Seeking a better minibinder for a CBM-cenC domain-containing protein

Target, a CBM-cenC domain-containing protein from Lentisphaerota: MKLLVQTFILGVAFQSFSVFGGEILKNGGFENDMDSWRTTDWKQKSGVLSVDSTVASSGKKSFKLTNDSFEQTTMLEQDVELIASKKYTLKFKIKTVSVVPQSETKGAGAAIMILNAGKHAIEVSPSGSWKQATGTNDWQDCAVEFSPENINGSSKIYLVLRKATGTAYFDAVSLVCDDK

Starting binder: MTEQEKLEAKFFDMLGKNLDFLDLLEGKEYTVSLKDGKVYLKAKGVTDKQVKEVEENFNEYLKSQ

All structures and outcomes here are computed predictions, not laboratory measurements.

What happens when the binder's Asn57, in the third helix, changes to Gln?

Result: The candidate is level in silico with the starting design, which remains the baseline. Asn57 hydrogen-bonds to the target's Lys43, while the longer Gln rests against its Trp42, apparently an even trade.

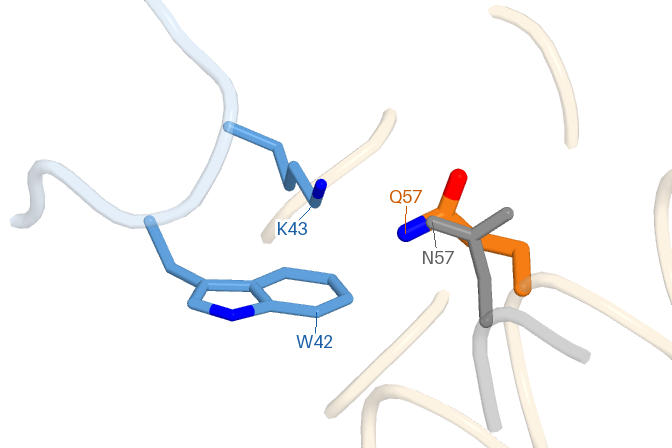
Asn57 to Gln beside target Trp42 and Lys43, with the old side chain gray, the new one orange and target residues blue. Only one of the repeated predictions is pictured each time, with dashes for its possible hydrogen bonds; only those that persist from model to model count as bonds in the text.

How does the binder fare with Phe12 to Ser in the first helix and Tyr30 to Gln in the first strand?

Result: It matches the baseline, which stays. Phe12 lies against the target's Asn116, His120 and Ile151, whereas Ser only grazes its Leu115 and Asn116. Gln30 gives up the tyrosine's hydrogen bond and packing with target His120. Both rings seem dispensable, though a new contact between binder Ala9 and target Asn152 may compensate.

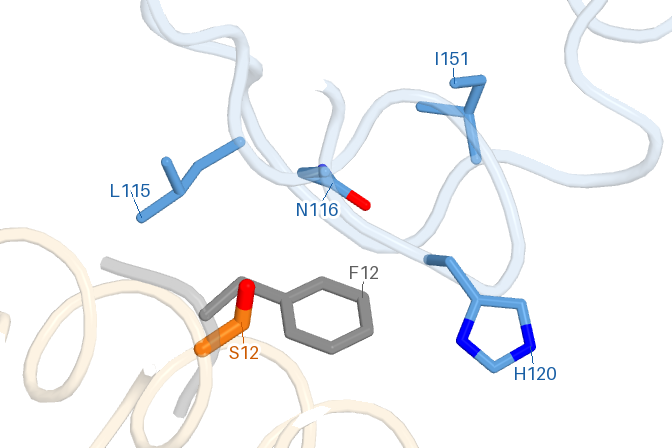
Phe12 to Ser near target Leu115, Asn116, His120 and Ile151.

What about Phe12 to Val with Glu26 to Leu, in the loop after the second helix?

Result: This candidate underperforms by a wide margin in silico and is dropped. In the baseline, Glu26 rests on the target's Trp130 and Phe12 on the patch around its Asn116. The variant cannot be placed reliably on the target, so contacts cannot say which substitution is responsible.

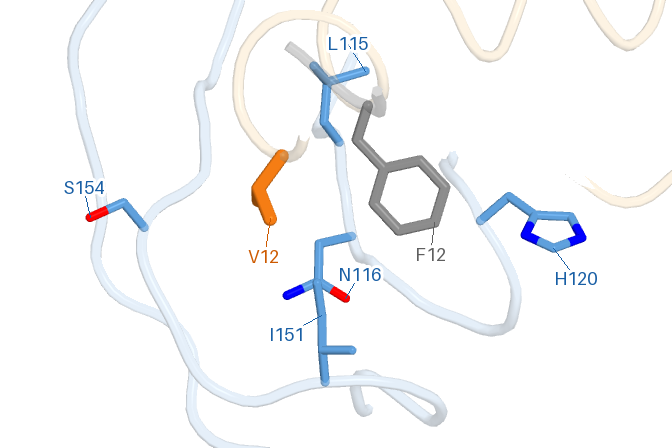
Phe12 to Val near target Leu115, Asn116 and His120, with the variant laid onto the earlier pose.

What follows from Phe12 to Leu and Asp13 to Arg, neighbors in the first helix?

Result: Little changes, and the baseline stands. Leu12 keeps only target Asn116 of the ring's partners. Asp13's salt bridge with target Lys156 disappears, as expected on reversing the charge, and Arg merely brushes the area. That bridge appears expendable in this pairing.

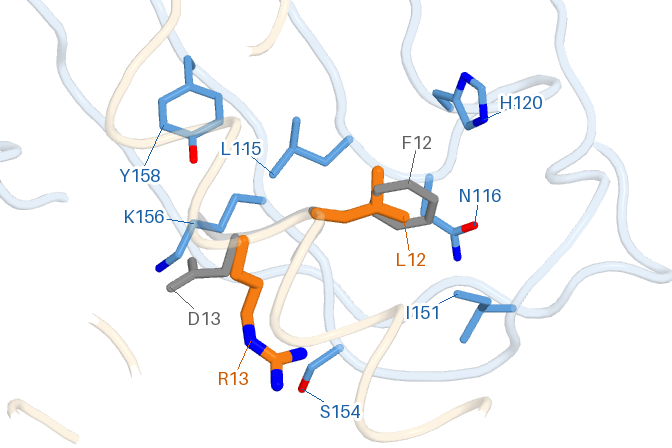
Phe12 to Leu and Asp13 to Arg near target Asn116, His120 and Lys156.

What does Phe12 to Val do alone?

Result: It ties with the baseline and is not kept. Val trades the ring's contacts for a hydrophobic one with the target's Leu115. Since this is tolerated, the earlier setback probably came from Glu26 to Leu or from the combination.

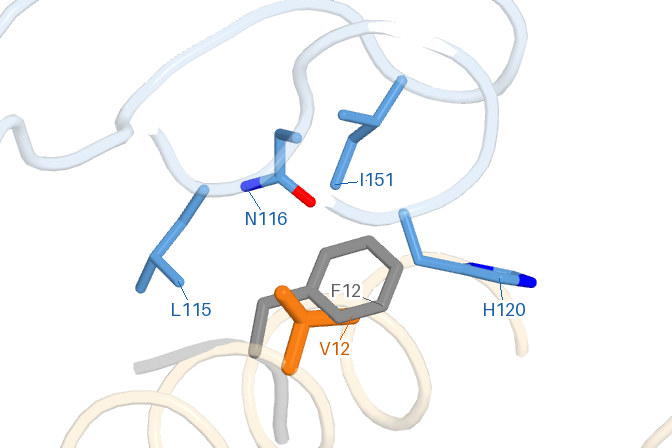
Phe12 to Val near target Leu115, Asn116, His120 and Ile151.

And Leu22 to Phe, in the second helix?

Result: The candidate outperforms in silico and becomes the baseline. Leu22 sits against the target's Met113, Ala121 and Trp130, while Phe is modelled against its Leu115. A larger ring plausibly suits this hydrophobic patch. The contacts alone do not explain the gain, however, as others vanish, including binder Tyr30's hydrogen bond to target His120.

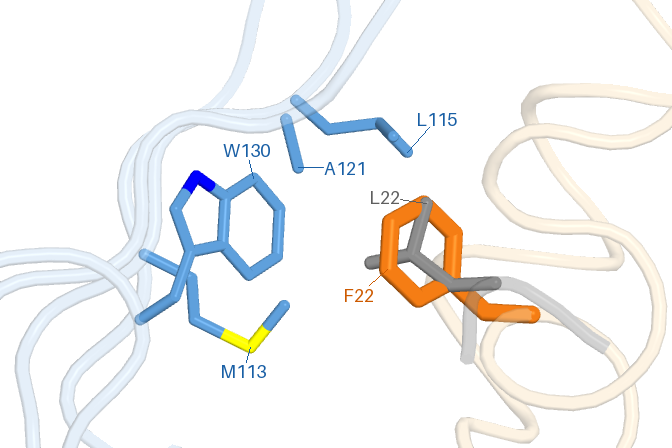
Leu22 to Phe among target Met113, Leu115, Ala121 and Trp130.

How does Asn18 to Met fare, in the loop between the first two helices?

Result: Neither design has the edge, so Asn18 stays. Its hydrogen bond to the backbone of target Trp42 gives way to Met lying along target Trp42 and Lys43. Binder Lys17 also loses its backbone bond to that tryptophan, but the new packing may offset these losses.

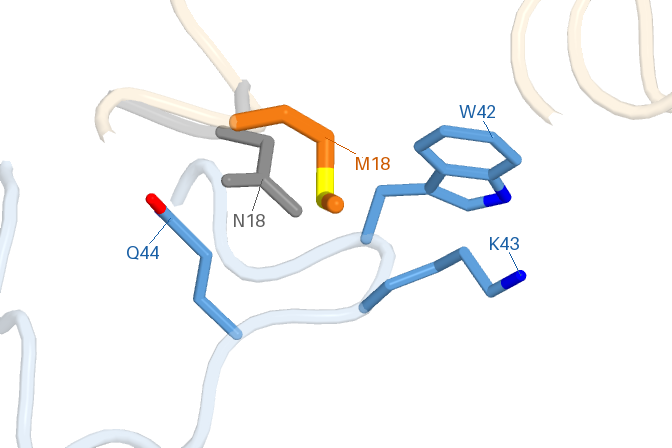
Asn18 to Met beside target Trp42, Lys43 and Gln44.

What comes of Gly16 to Met in the first helix with Leu19 to Asp in the second?

Result: The pair underperforms heavily in silico and is discarded. Met16 reaches the target's Met75, Met113 and Tyr158, where Gly made little contact. Asp19 abandons leucine's packing against those methionines, forming a hydrogen bond to target Thr73 and a salt bridge with target Arg162. The binder shifts and loses its bonds to the target's Trp42 backbone. Either added bulk or a charge at a hydrophobic site could be the cause.

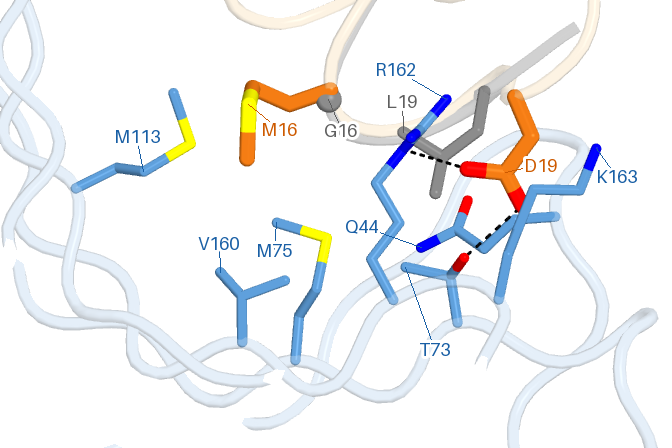
Leu19 to Asp and Gly16 to Met near target Thr73, Met75, Met113 and Arg162, with the old binder laid onto the new pose.

What is the effect of Glu8 to Leu, in the first helix?

Result: It leaves performance about the same and is set aside. Glu8 only skims the target's Asn152, and Leu finds no consistent partner. Binder Lys17 gains a salt bridge with target Glu77 but loses its backbone bond to target Trp42.

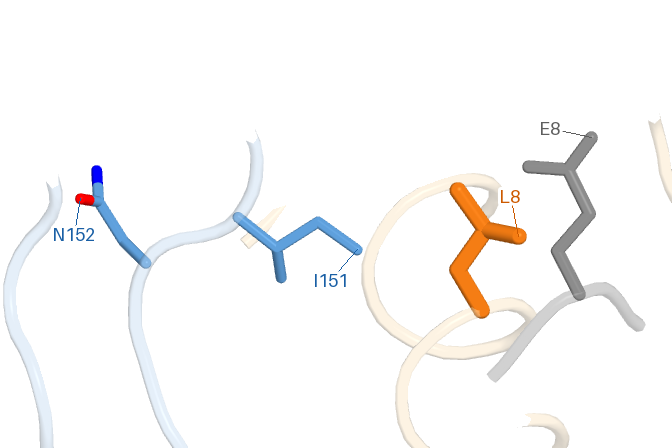
Glu8 to Leu near target Ile151 and Asn152.

How about two loop substitutions, Asn18 to Ser and Glu26 to Val?

Result: Together they underperform in silico, leaving the baseline in place. The shorter Ser loses the hydrogen bond to the target's Trp42 backbone and, unlike Met, offers little packing instead. Val26 meets target Trp130, where Glu only brushed target Lys106 and His120. Either substitution could account for the decline.

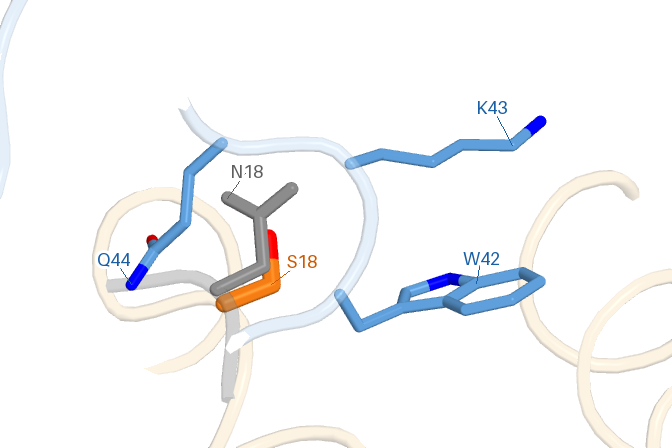
Asn18 to Ser beside target Trp42, Lys43 and Gln44.

What happens with Asp13 to Asn and Gly16 to Tyr, both in the first helix?

Result: The candidate underperforms in silico and is not adopted. Neutral Asn forfeits the salt bridge with target Lys156. Tyr16 lies against the target's Leu115, Asn116 and Tyr158, while binder Leu19 loses target Met113. Because losing the bridge was tolerated earlier, crowding at position 16 is the likelier, though unisolated, cause.

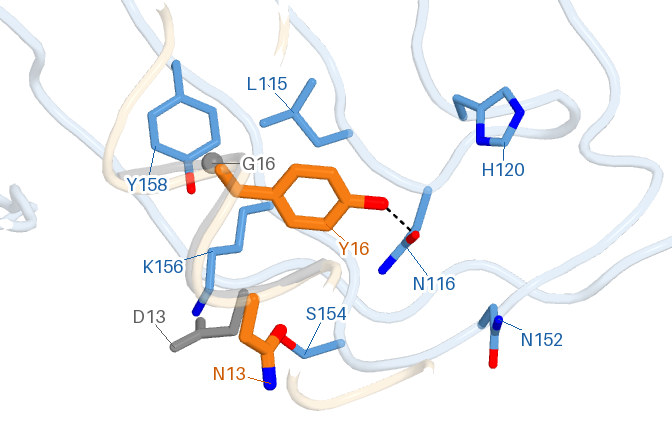
Gly16 to Tyr and Asp13 to Asn near target Leu115, Asn116, Lys156 and Tyr158.

What if Glu8 to Leu is joined by Met14 to Phe, in the same helix?

Result: This combination outperforms in silico, and both substitutions enter the baseline. Leu8 now rests against target Asn152, and binder Met1 reaches target Gly153. Phe14 loses methionine's contact with target Trp42 and has no regular partner on the target. Leu8 alone made no difference, so Phe14 or the pairing seems responsible, though the contacts do not show how.

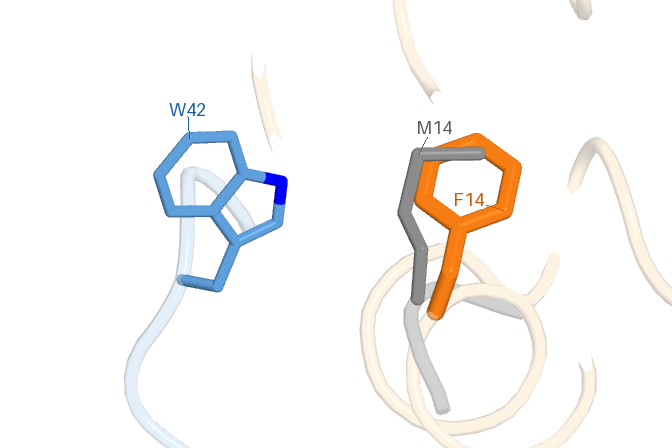
Met14 to Phe near target Trp42.

How do Phe12 to Ile and Leu19 to Phe fare?

Result: They underperform in silico, and neither is carried forward. Ile12 keeps the contact with target Asn116. Phe19 retains leucine's partners, the target's Gln44, Met75, Met113 and Arg162, and spreads onto its Thr73, Leu115, Tyr158 and Val160. Binder Met1 loses target Gly153. The ring may be too bulky here despite its wider reach, but it is not tested alone.

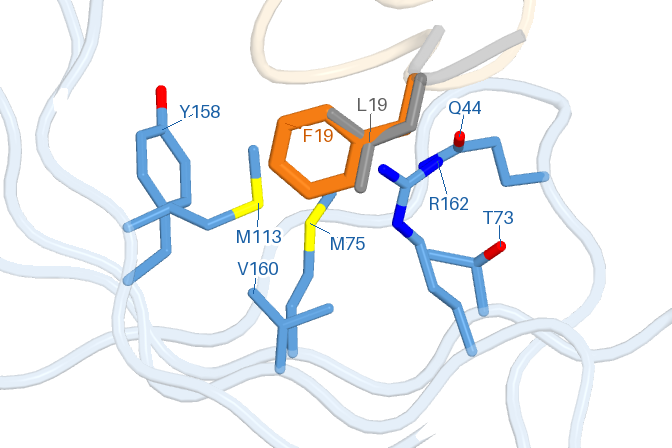
Leu19 to Phe among target Met75, Met113, Tyr158, Val160 and Arg162.

What about Leu8 to Phe with Asp13 to Glu?

Result: The baseline holds, as this candidate underperforms in silico. Phe8 loses leucine's contact with target Asn152. Glu13 keeps the negative charge and still touches target Lys156, but no longer forms the salt bridge. Side-chain shape and length may matter at either position.

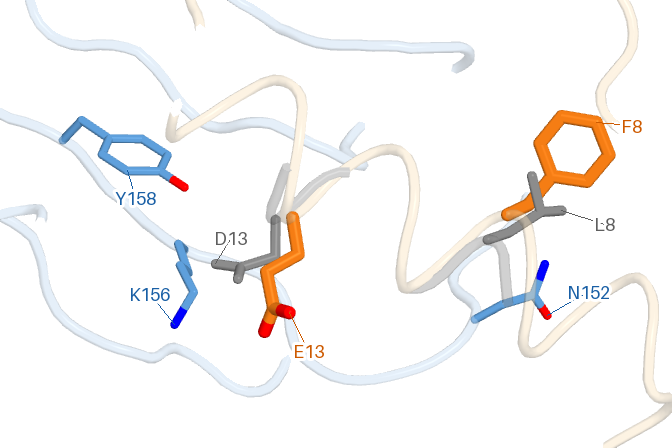
Asp13 to Glu and Leu8 to Phe near target Asn152, Lys156 and Tyr158.

What does reverting Phe22 to Leu do?

Result: The reversion underperforms in silico, so Phe22 stays. In this baseline the ring spans the target's Met113, Leu115, Ala121 and Trp130, while Leu reaches only Met113 and Trp130. This agrees with the forward substitution and suggests that the larger side chain fills the patch better.

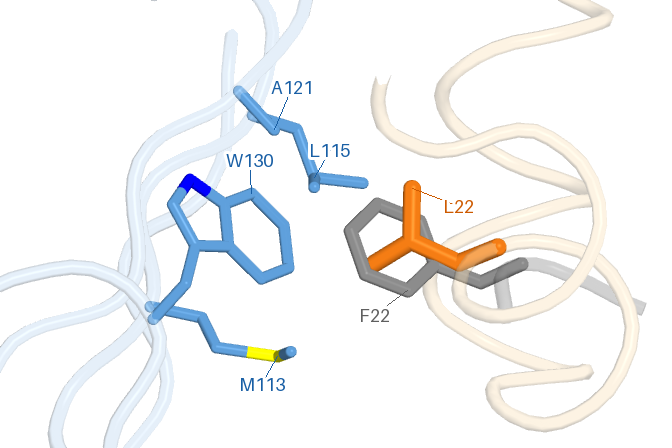
Phe22 to Leu among target Met113, Leu115, Ala121 and Trp130.

What follows from Glu26 to Leu with Ser64 to Ala, near the end of the third helix?

Result: This pair underperforms in silico and is left behind. Ala64 settles against target Trp42, which Ser only grazed. Leu26 stays on target Trp130 but cannot make glutamate's hydrogen bond to target His120. Every candidate with a hydrophobic residue at 26 has fallen back, hinting at a polar preference, though each carried another substitution.

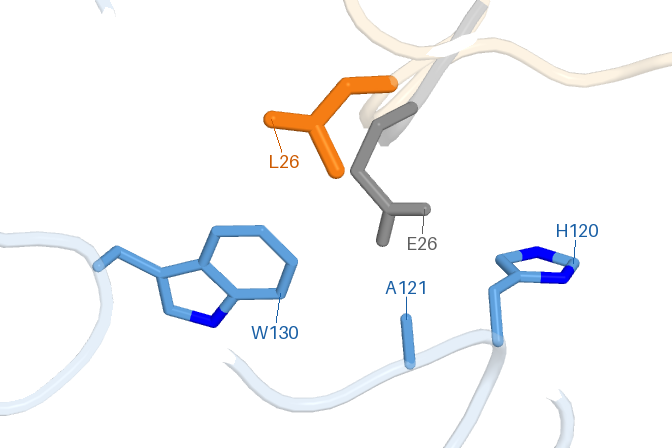
Glu26 to Leu near target His120, Ala121 and Trp130.

How does the binder fare with Ala9 to Gln and Phe12 to Ile, both in the first helix?

Result: It outperforms the baseline in silico, and both substitutions are kept. The longer Gln9 rests against target Gly153, which Ala scarcely reached. Ile12 adds target Leu115 to the existing contact with target Asn116, and binder Glu5 gains a backbone hydrogen bond with target Asn152. The helix may sit more snugly along these loops, but neither substitution can be credited separately.

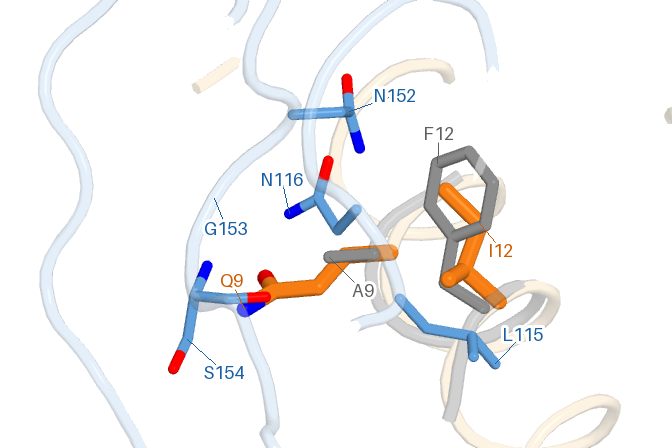
Phe12 to Ile and Ala9 to Gln near target Leu115, Asn116, Asn152 and Gly153.

The best design overall carries Glu8 to Leu, Ala9 to Gln, Phe12 to Ile, Met14 to Phe and Leu22 to Phe. It far outperforms the start in silico, with a confidently predicted interface.

Final binder: MTEQEKLLQKFIDFLGKNLDFFDLLEGKEYTVSLKDGKVYLKAKGVTDKQVKEVEENFNEYLKSQ

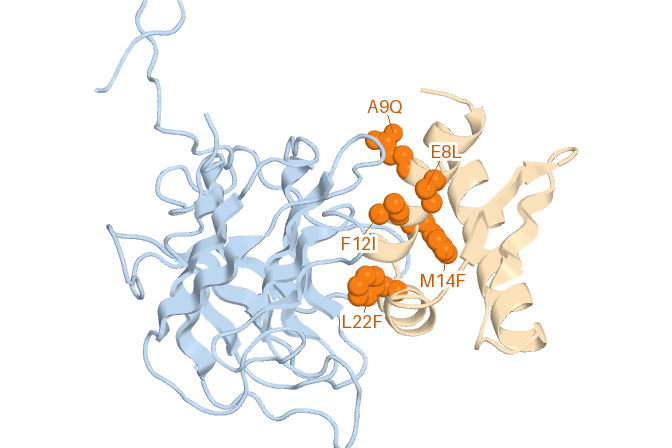
The final complex, with the target pale blue, the binder pale orange and side chains that differ from the start as orange spheres.

What does this target want from a binder?

The predictions most clearly favor Phe at binder position 22, over the target's Met113, Leu115, Ala121 and Trp130. Beside it, they favor keeping Leu19 against target Met75 and Met113, with Gly at 16. In the first helix, Leu8, Gln9, Ile12 and Phe14 do well in combination, although position 12 tolerates several side chains.

Around this core, the favored model pairs binder Asp13, Asp20, Asp23 and Glu60 with target Lys156, Lys163, Arg162 and Lys43, respectively, and binder Lys17 with target Glu77. Binder Glu26 hydrogen-bonds to target His120 and Ala121, and binder Tyr61 and Ser64 rest on target Trp42. Most of these pairings are untested individually.

On the evidence of paired substitutions, the predictions argue against bulk at 16, Asp or Phe at 19, and hydrophobic replacements for Glu26.